# Tuning a nanobody against an archaeal proteasome subunit

The target is proteasome subunit beta from a Thermoproteota archaeon, part of the cell's protein-degrading machinery. The site is a helical surface with adjoining loops, and the binder is a 123-residue nanobody.

Target sequence: MQVKNNGIYITGTTTVGITYKEGIILGADRRVSDAYNKKVAHKTGKKILQIDDHIVATIAGSVADAQFLIDQLRANAKLYKYYNNRPISVKSIANLASIILFNSRLFPYITEINIGGYDRYGPSLYTVDLLGSLTKEKYIARGSGSPYAMGLIEARYKPELELNEGIIIVVEALKSSISWDLFTGEGIDIAIVDKKGMRFLTEEEINYYISKVETEKR

Starting nanobody: QVQLVESGGGLVQAGGSLRLSCAASGADFDEYAMTWFRQAPGKEREFVAAVTATGSITTYLPSVKGRFTISRDNAKNTVYLQMSSLKPEDTAVYYCGGSPLFNPRSSGLIQYWGQGTQVTVSS

Predicted complex (target, then binder):
Amino acid sequence: MQVKNNGIYITGTTTVGITYKEGIILGADRRVSDAYNKKVAHKTGKKILQIDDHIVATIAGSVADAQFLIDQLRANAKLYKYYNNRPISVKSIANLASIILFNSRLFPYITEINIGGYDRYGPSLYTVDLLGSLTKEKYIARGSGSPYAMGLIEARYKPELELNEGIIIVVEALKSSISWDLFTGEGIDIAIVDKKGMRFLTEEEINYYISKVETEKR
Amino acid sequence: QVQLVESGGGLVQAGGSLRLSCAASGADFDEYAMTWFRQAPGKEREFVAAVTATGSITTYLPSVKGRFTISRDNAKNTVYLQMSSLKPEDTAVYYCGGSPLFNPRSSGLIQYWGQGTQVTVSS
Repeated sequence: MQVKNNGIYITGTTTVGITYKEGIILGADRRVSDAYNKKVAHKTGKKILQIDDHIVATIAGSVADAQFLIDQLRANAKLYKYYNNRPISVKSIANLASIILFNSRLFPYITEINIGGYDRYGPSLYTVDLLGSLTKEKYIARGSGSPYAMGLIEARYKPELELNEGIIIVVEALKSSISWDLFTGEGIDIAIVDKKGMRFLTEEEINYYISKVETEKR
Repeated sequence: QVQLVESGGGLVQAGGSLRLSCAASGADFDEYAMTWFRQAPGKEREFVAAVTATGSITTYLPSVKGRFTISRDNAKNTVYLQMSSLKPEDTAVYYCGGSPLFNPRSSGLIQYWGQGTQVTVSS
């Protein structure tokens, strides 16, 4: 009797985040890979997950480890809000993620997380590696496609970007990674967080920006 | 980065009182739950008291409840431990700690530590 042995599902093959004038933008591709069998596992993977009304994250690495970490952060955000009668800050969620990952360093979660949002201190973006190393960033790219994405973001990024400019940078970066990285693909998801909270772009908005980027490339 | 500095320790007779202070540097002090731990010679660090970021909830080690009071003044970036009815077994180095968790009771959940202040209670 042979038990089917699926490999570890890997997500976040390209995830990006940038700050702009009034908030943050997170973007990711939709492909989930089966690293053991070297194939596409899912074409509609969700790599951008909400932690609180004003805090959102991209996940990379093991799908199971990342989801467990996000569930812990959500629970703590709810408890913090209950006990303090105000929402937790982006920095505090990032610090908590760092503590959780560091405390498990002997048997690490195989995951990295980018955390972004908007609070009373303004927009902010953090990245936490699997050993708990935490940095604050103005822009970030993670995953196998990140070299292609980061090169474009670095070339285009400026302080005080407007929302439309920021979305264009994120779309260009992800499209570059889709074109060149074997593990990145299946479309794009984009989330925005500003003082009004978090929203995902609709498929129509995503298609509009993809078309705009492709037309201007000519 | 947050830095924590404890003060107010010293020698006191049994039944006496001391007030410990922990001054924090950093604009986001009011985002952190603050906690006092203590460590007697040859023992592990022990939770003493915690207060939520806004001061809404306090929690105490059972053996100090009713004798110790934790409070905070977010305008001064300071947390306090008012100790009364002190006993020789309260003798320890007292440490202040900060955590983004709403109610940290384990030393592993503390992100920032102070250097400690010695409290000695004589018979």

Numbering runs sequentially along each chain rather than following an antibody scheme. The target's helices present Tyr80, Tyr83, Asn84, Lys91, Leu96 and Ile99, while its loops supply Arg86, Arg120 and Tyr121. All mutations are in the binder's loops, CDR1 to CDR3. Every structure here is predicted, and every binding outcome is computed from those models, not measured.

## Round 1

Problem: Could Asp28Ser and Tyr32Lys, both in CDR1, strengthen binding?

Solution: No, predicted binding falls. Originally, Asp28 forms a salt bridge with target Lys91, and Tyr32 hydrogen-bonds to target Asn95. The variant cannot be placed reliably, but removing an acid and adding a lysine plausibly suits this positive patch poorly.

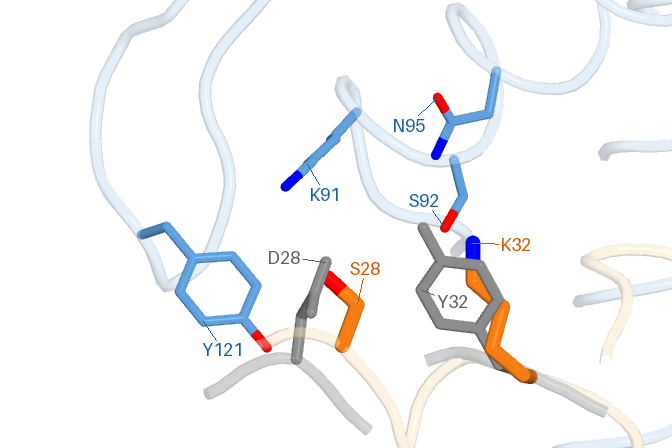
Asp28Ser and Tyr32Lys beside target Lys91, Ser92, Asn95 and Tyr121, with old side chains gray, new ones orange and target residues blue. In every panel, a dashed line is a polar contact in that particular model; some don't hold up in repeat predictions, and the text doesn't count them.

## Round 2

Problem: Does Asp28Ser with Ser56Ile leave binding intact?

Solution: No, it severely impairs predicted binding, and no trustworthy pose emerges. Besides giving up the salt bridge to target Lys91, the binder loses the CDR2 hydroxyl that bonds to target Tyr83's backbone.

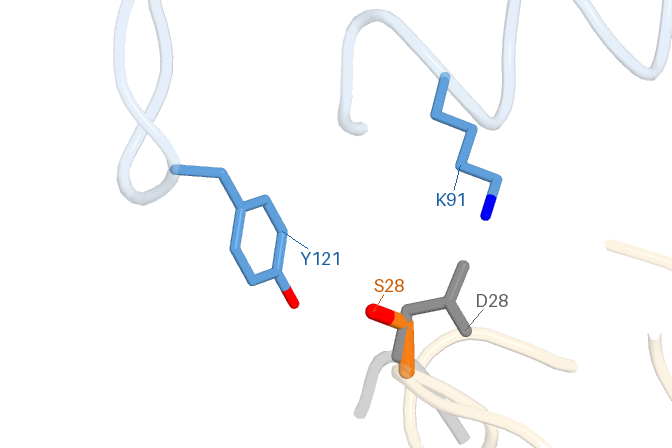
Asp28Ser with target Lys91 and Tyr121.

## Round 3

Problem: How does Thr52Asn with Ser56Leu, both in CDR2, stack up against the starting design?

Solution: Roughly level in the predictions, so the starting design stays. Thr52 only grazes the target, whereas Asn52's amide hydrogen-bonds to target Asn84 and the Tyr83 backbone. Leu56 forfeits serine's bond to that backbone, and other polar contacts disappear, so gains and losses may cancel.

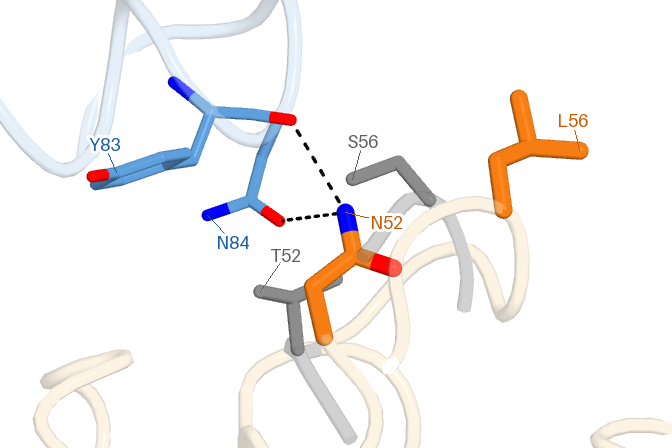
Thr52Asn and Ser56Leu with target Tyr83 and Asn84.

## Round 4

Problem: Does a variant with Ala53Asn and Phe102Tyr bind less well than the starting design?

Solution: Yes, it is predicted to bind far less well. Ala53's backbone originally bonds to target Asn84, and Phe102 in CDR3 rests against target Tyr83. Larger, more polar replacements may fit badly, though without a dependable model the cause stays open.

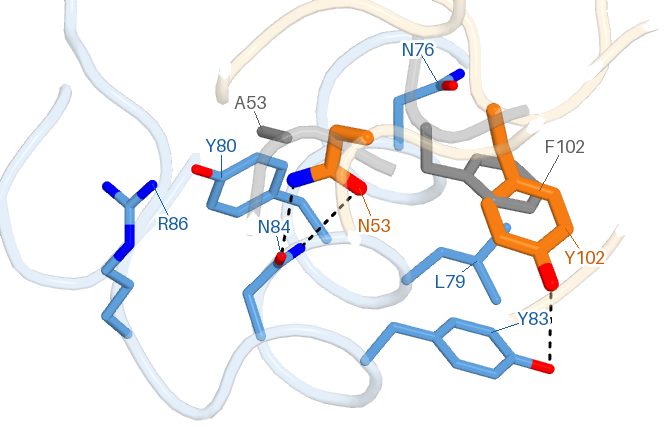
Ala53Asn and Phe102Tyr with target residues including Tyr80, Tyr83 and Asn84.

## Round 5

Problem: What do Ile57Tyr and Leu101Ile mean for target engagement?

Solution: Stronger predicted engagement, and both carry forward. In CDR2, Tyr57 keeps isoleucine's packing against target Tyr83 and adds a hydrogen bond to target Tyr82, although later models lack it. In CDR3, Ile101 touches target Asn76 and Leu96, as leucine does. The aromatic ring may help, but neither mutation is tested alone.

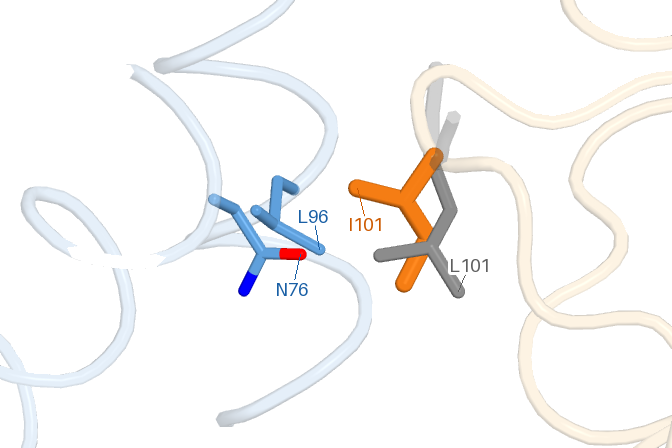
Leu101Ile with target Asn76 and Leu96.

## Round 6

Problem: What is the binding consequence of Thr52Asn with Gln111Leu?

Solution: Enhanced predicted binding, making this the best design so far. Asn52 trades threonine's packing against target Tyr83 for hydrogen bonds to that residue's backbone and target Asn84. In CDR3, Leu111 loses glutamine's hydrogen bond to target Asn95 but still lies against it and Ile99. Some polar contacts vanish elsewhere, as in round 3, so the gain may reflect leucine's hydrophobic fit or having Asn52 alongside Ser56.

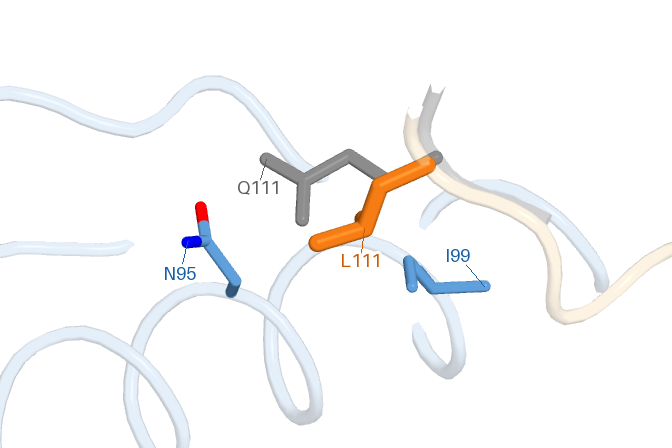
Gln111Leu with target Asn95 and Ile99.

## Round 7

Problem: Could Tyr57Asp and Pro100Val boost binding?

Solution: No, they are expected to reduce it. Short, charged Asp57 hardly reaches target Tyr83, where the tyrosine packs, and binder Asn52 loses its bond to target Asn84. In CDR3, Val100 preserves proline's contact with target Ser92, though it may leave the loop less constrained.

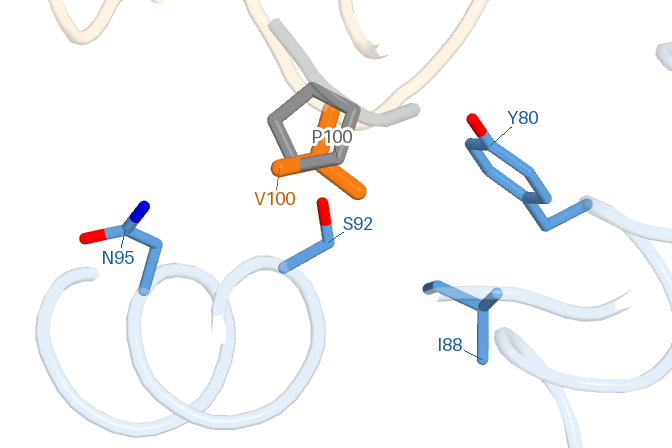
Pro100Val with target Tyr80, Ile88, Ser92 and Asn95.

## Round 8

Problem: Does binding survive Asp30Leu and Leu111Val intact?

Solution: No, modelled binding suffers. In CDR1, Leu30 keeps the backbone hydrogen bond to target Arg86 but cannot replace aspartate's salt bridge with target Arg120. The shorter Val111 retains target Ile99 and lets go of Asn95. New hydrogen bonds elsewhere apparently fail to compensate.

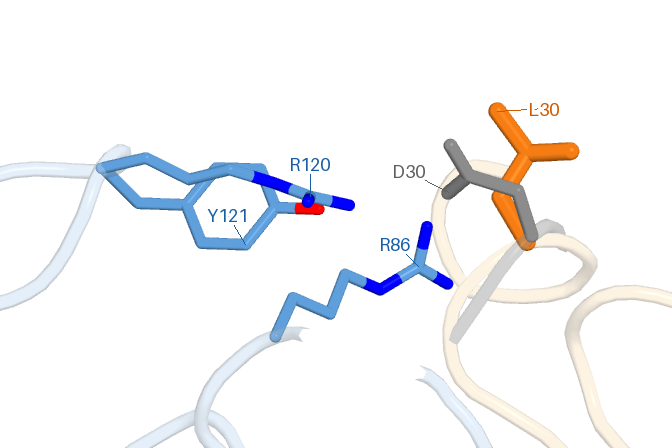
Asp30Leu with target Arg86, Arg120 and Tyr121.

## Round 9

Problem: How does Asp28Asn with Phe102Glu compare with the best design so far?

Solution: Behind it in predicted binding. Neutral Asn28 exchanges the salt bridge with target Lys91 for packing and hydrogen bonding with Tyr121. Glu102 keeps phenylalanine's contact with target Tyr83, also touches Leu79 and Tyr80, and bonds to Asn76 and Asn84. These added contacts do not explain the decline; the lost charge pair or a partly buried glutamate might.

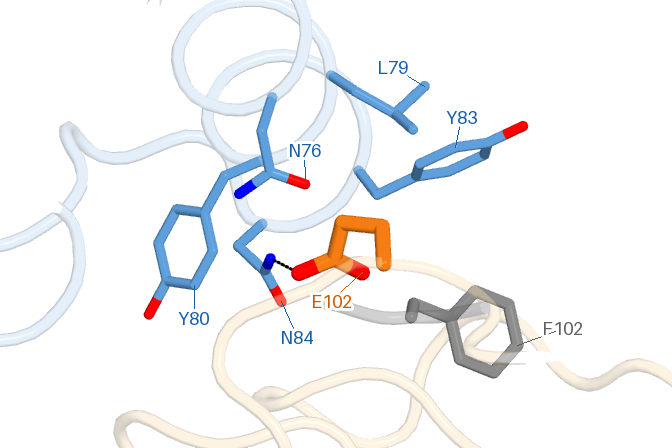
Phe102Glu with target Asn76, Leu79, Tyr80, Tyr83 and Asn84.

## Round 10

Problem: Does Glu31Trp with Asn52Met bind less well than the best design so far?

Solution: Yes, far less well by prediction, with no convincing placement. Glu31 in CDR1 pairs with target Arg120 and hydrogen-bonds to Tyr80, Ser89 and Tyr121. Bulky, uncharged tryptophan probably disrupts that network, while methionine cannot reproduce Asn52's bonds to target Tyr83 and Asn84.

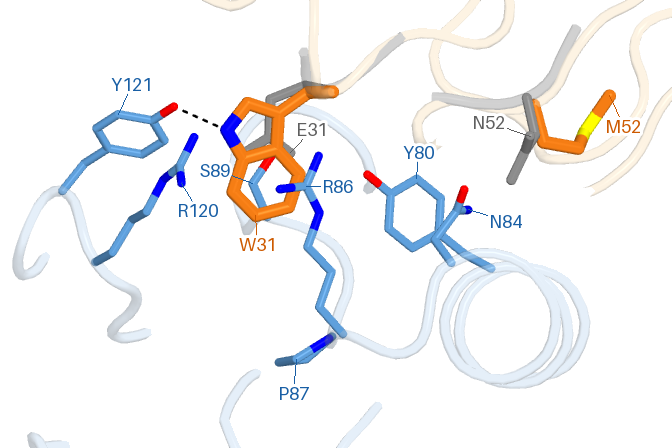
Glu31Trp and Asn52Met with target residues including Tyr80, Asn84, Arg120 and Tyr121.

## Round 11

Problem: What should Asp30Leu and Asn52Asp do to target engagement?

Solution: Predicted engagement is much weaker, and the pose is uncertain. Leu30 again removes a charge partner for target Arg120. Unlike asparagine, Asp52's side chain cannot donate a hydrogen bond, which probably matters beside target Tyr83's backbone and Asn84.

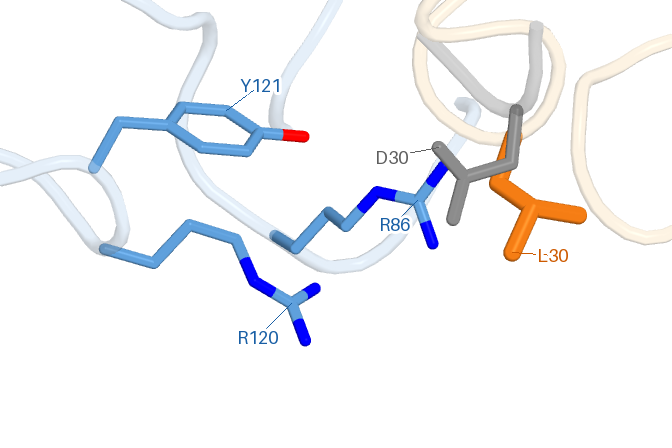
Asp30Leu with target Arg86, Arg120 and Tyr121.

## Round 12

Problem: How do Glu31Lys and Pro100His affect binding?

Solution: Computed binding is greatly reduced, with no reliable arrangement. Lys31 puts a positive charge where glutamate pairs with target Arg120, so repulsion is likely. Histidine may also crowd the spot where compact Pro100 meets target Ser92.

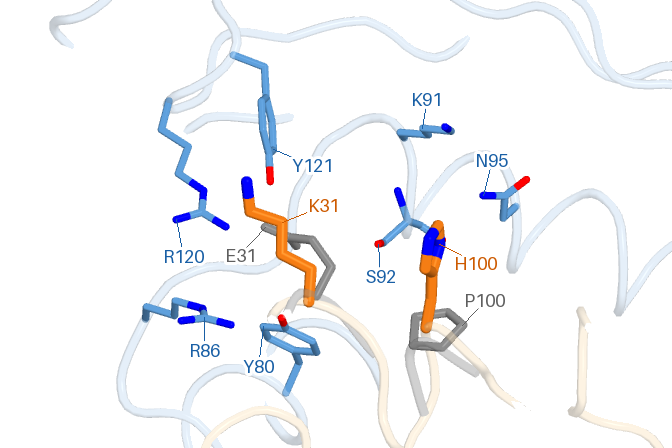
Glu31Lys and Pro100His laid onto the earlier design's pose, with target residues including Tyr80, Ser92 and Arg120.

## Round 13

Problem: Could Glu31Asp and Leu109Phe tighten binding?

Solution: Yes, predicted binding improves, and both are kept. The shorter Asp31 gives up side-chain hydrogen bonds to target Tyr80 and Ser89 but preserves the Arg120 salt bridge and Tyr121 contacts. In CDR3, Leu109 merely brushes target Ile99, whereas Phe109 settles against Leu96 and Ile99. Fuller coverage of this hydrophobic patch is a plausible, unisolated cause.

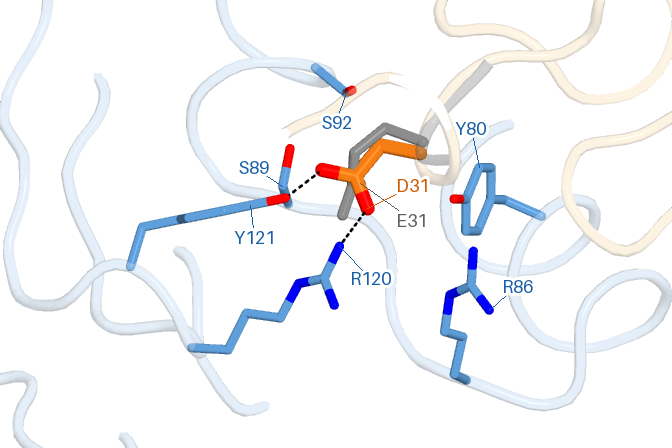
Glu31Asp with target residues including Tyr80, Ser89, Arg120 and Tyr121.

## Round 14

Problem: Do Tyr32Asn and Tyr57Val leave binding intact?

Solution: No, they impair predicted binding. Tyr32 only skims target Lys91, Ser92 and Asn95, and Asn32 makes no consistent contact. Val57 loses most of tyrosine's packing against target Tyr83. Binder Thr54 and Ser56 also lose hydrogen bonds, suggesting that a large side chain at 57 helps seat CDR2.

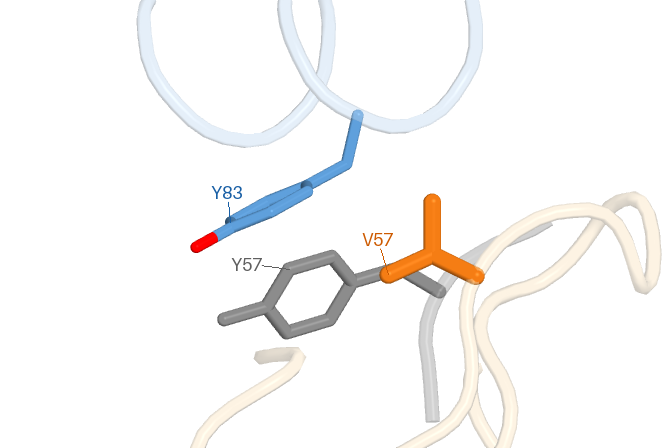
Tyr57Val with target Tyr83.

## Round 15

Problem: How does Pro100Glu with Phe109Leu stack up against the best design so far?

Solution: Far behind in predicted binding. Pro100 by now lies against target Ser92, Leu96 and Ile99. Glu100 keeps target Ser92 and bonds to Asn95 but abandons the hydrophobic pair, while Leu109 gives up most of phenylalanine's contact with that same pair. Uncovering this patch probably contributes to the drop.

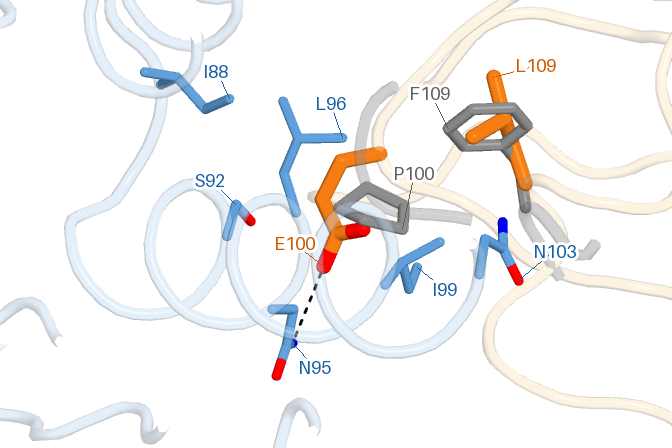
Pro100Glu and Phe109Leu with target residues including Ser92, Asn95, Leu96 and Ile99.

## What this target wants

The best design overall comes from round 13 and is predicted to bind far better than the start. It carries Glu31Asp, Thr52Asn, Ile57Tyr, Leu101Ile, Leu109Phe and Gln111Leu.

Final nanobody: QVQLVESGGGLVQAGGSLRLSCAASGADFDDYAMTWFRQAPGKEREFVAAVNATGSYTTYLPSVKGRFTISRDNAKNTVYLQMSSLKPEDTAVYYCGGSPIFNPRSSGFILYWGQGTQVTVSS

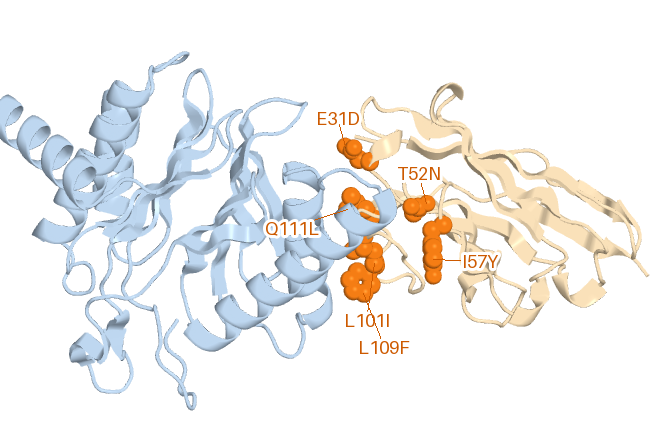
The final complex, with the target pale blue, the binder pale orange and side chains that differ from the start as orange spheres.

Because the mutations come in pairs, individual preferences are inferences. In CDR1, the predictions favor acids at 28, 30 and 31, facing target Lys91 and Arg120. In CDR2, they favor the hydrogen-bond donors Asn52 and Ser56 and a large Tyr57, gathered around target Tyr83 and Asn84. In CDR3, they favor nonpolar side chains: Pro100, Ile101 and Phe109 over the target's Leu96 and Ile99 patch, Phe102 against target Leu79 and Tyr83, and Leu111 against target Asn95.

They disfavor neutralizing or reversing the binder's CDR1 charges, replacing Asn52 with methionine or aspartate, shrinking residues 57, 109 or 111, and placing acids at 100 or 102, even when those acids make new hydrogen bonds.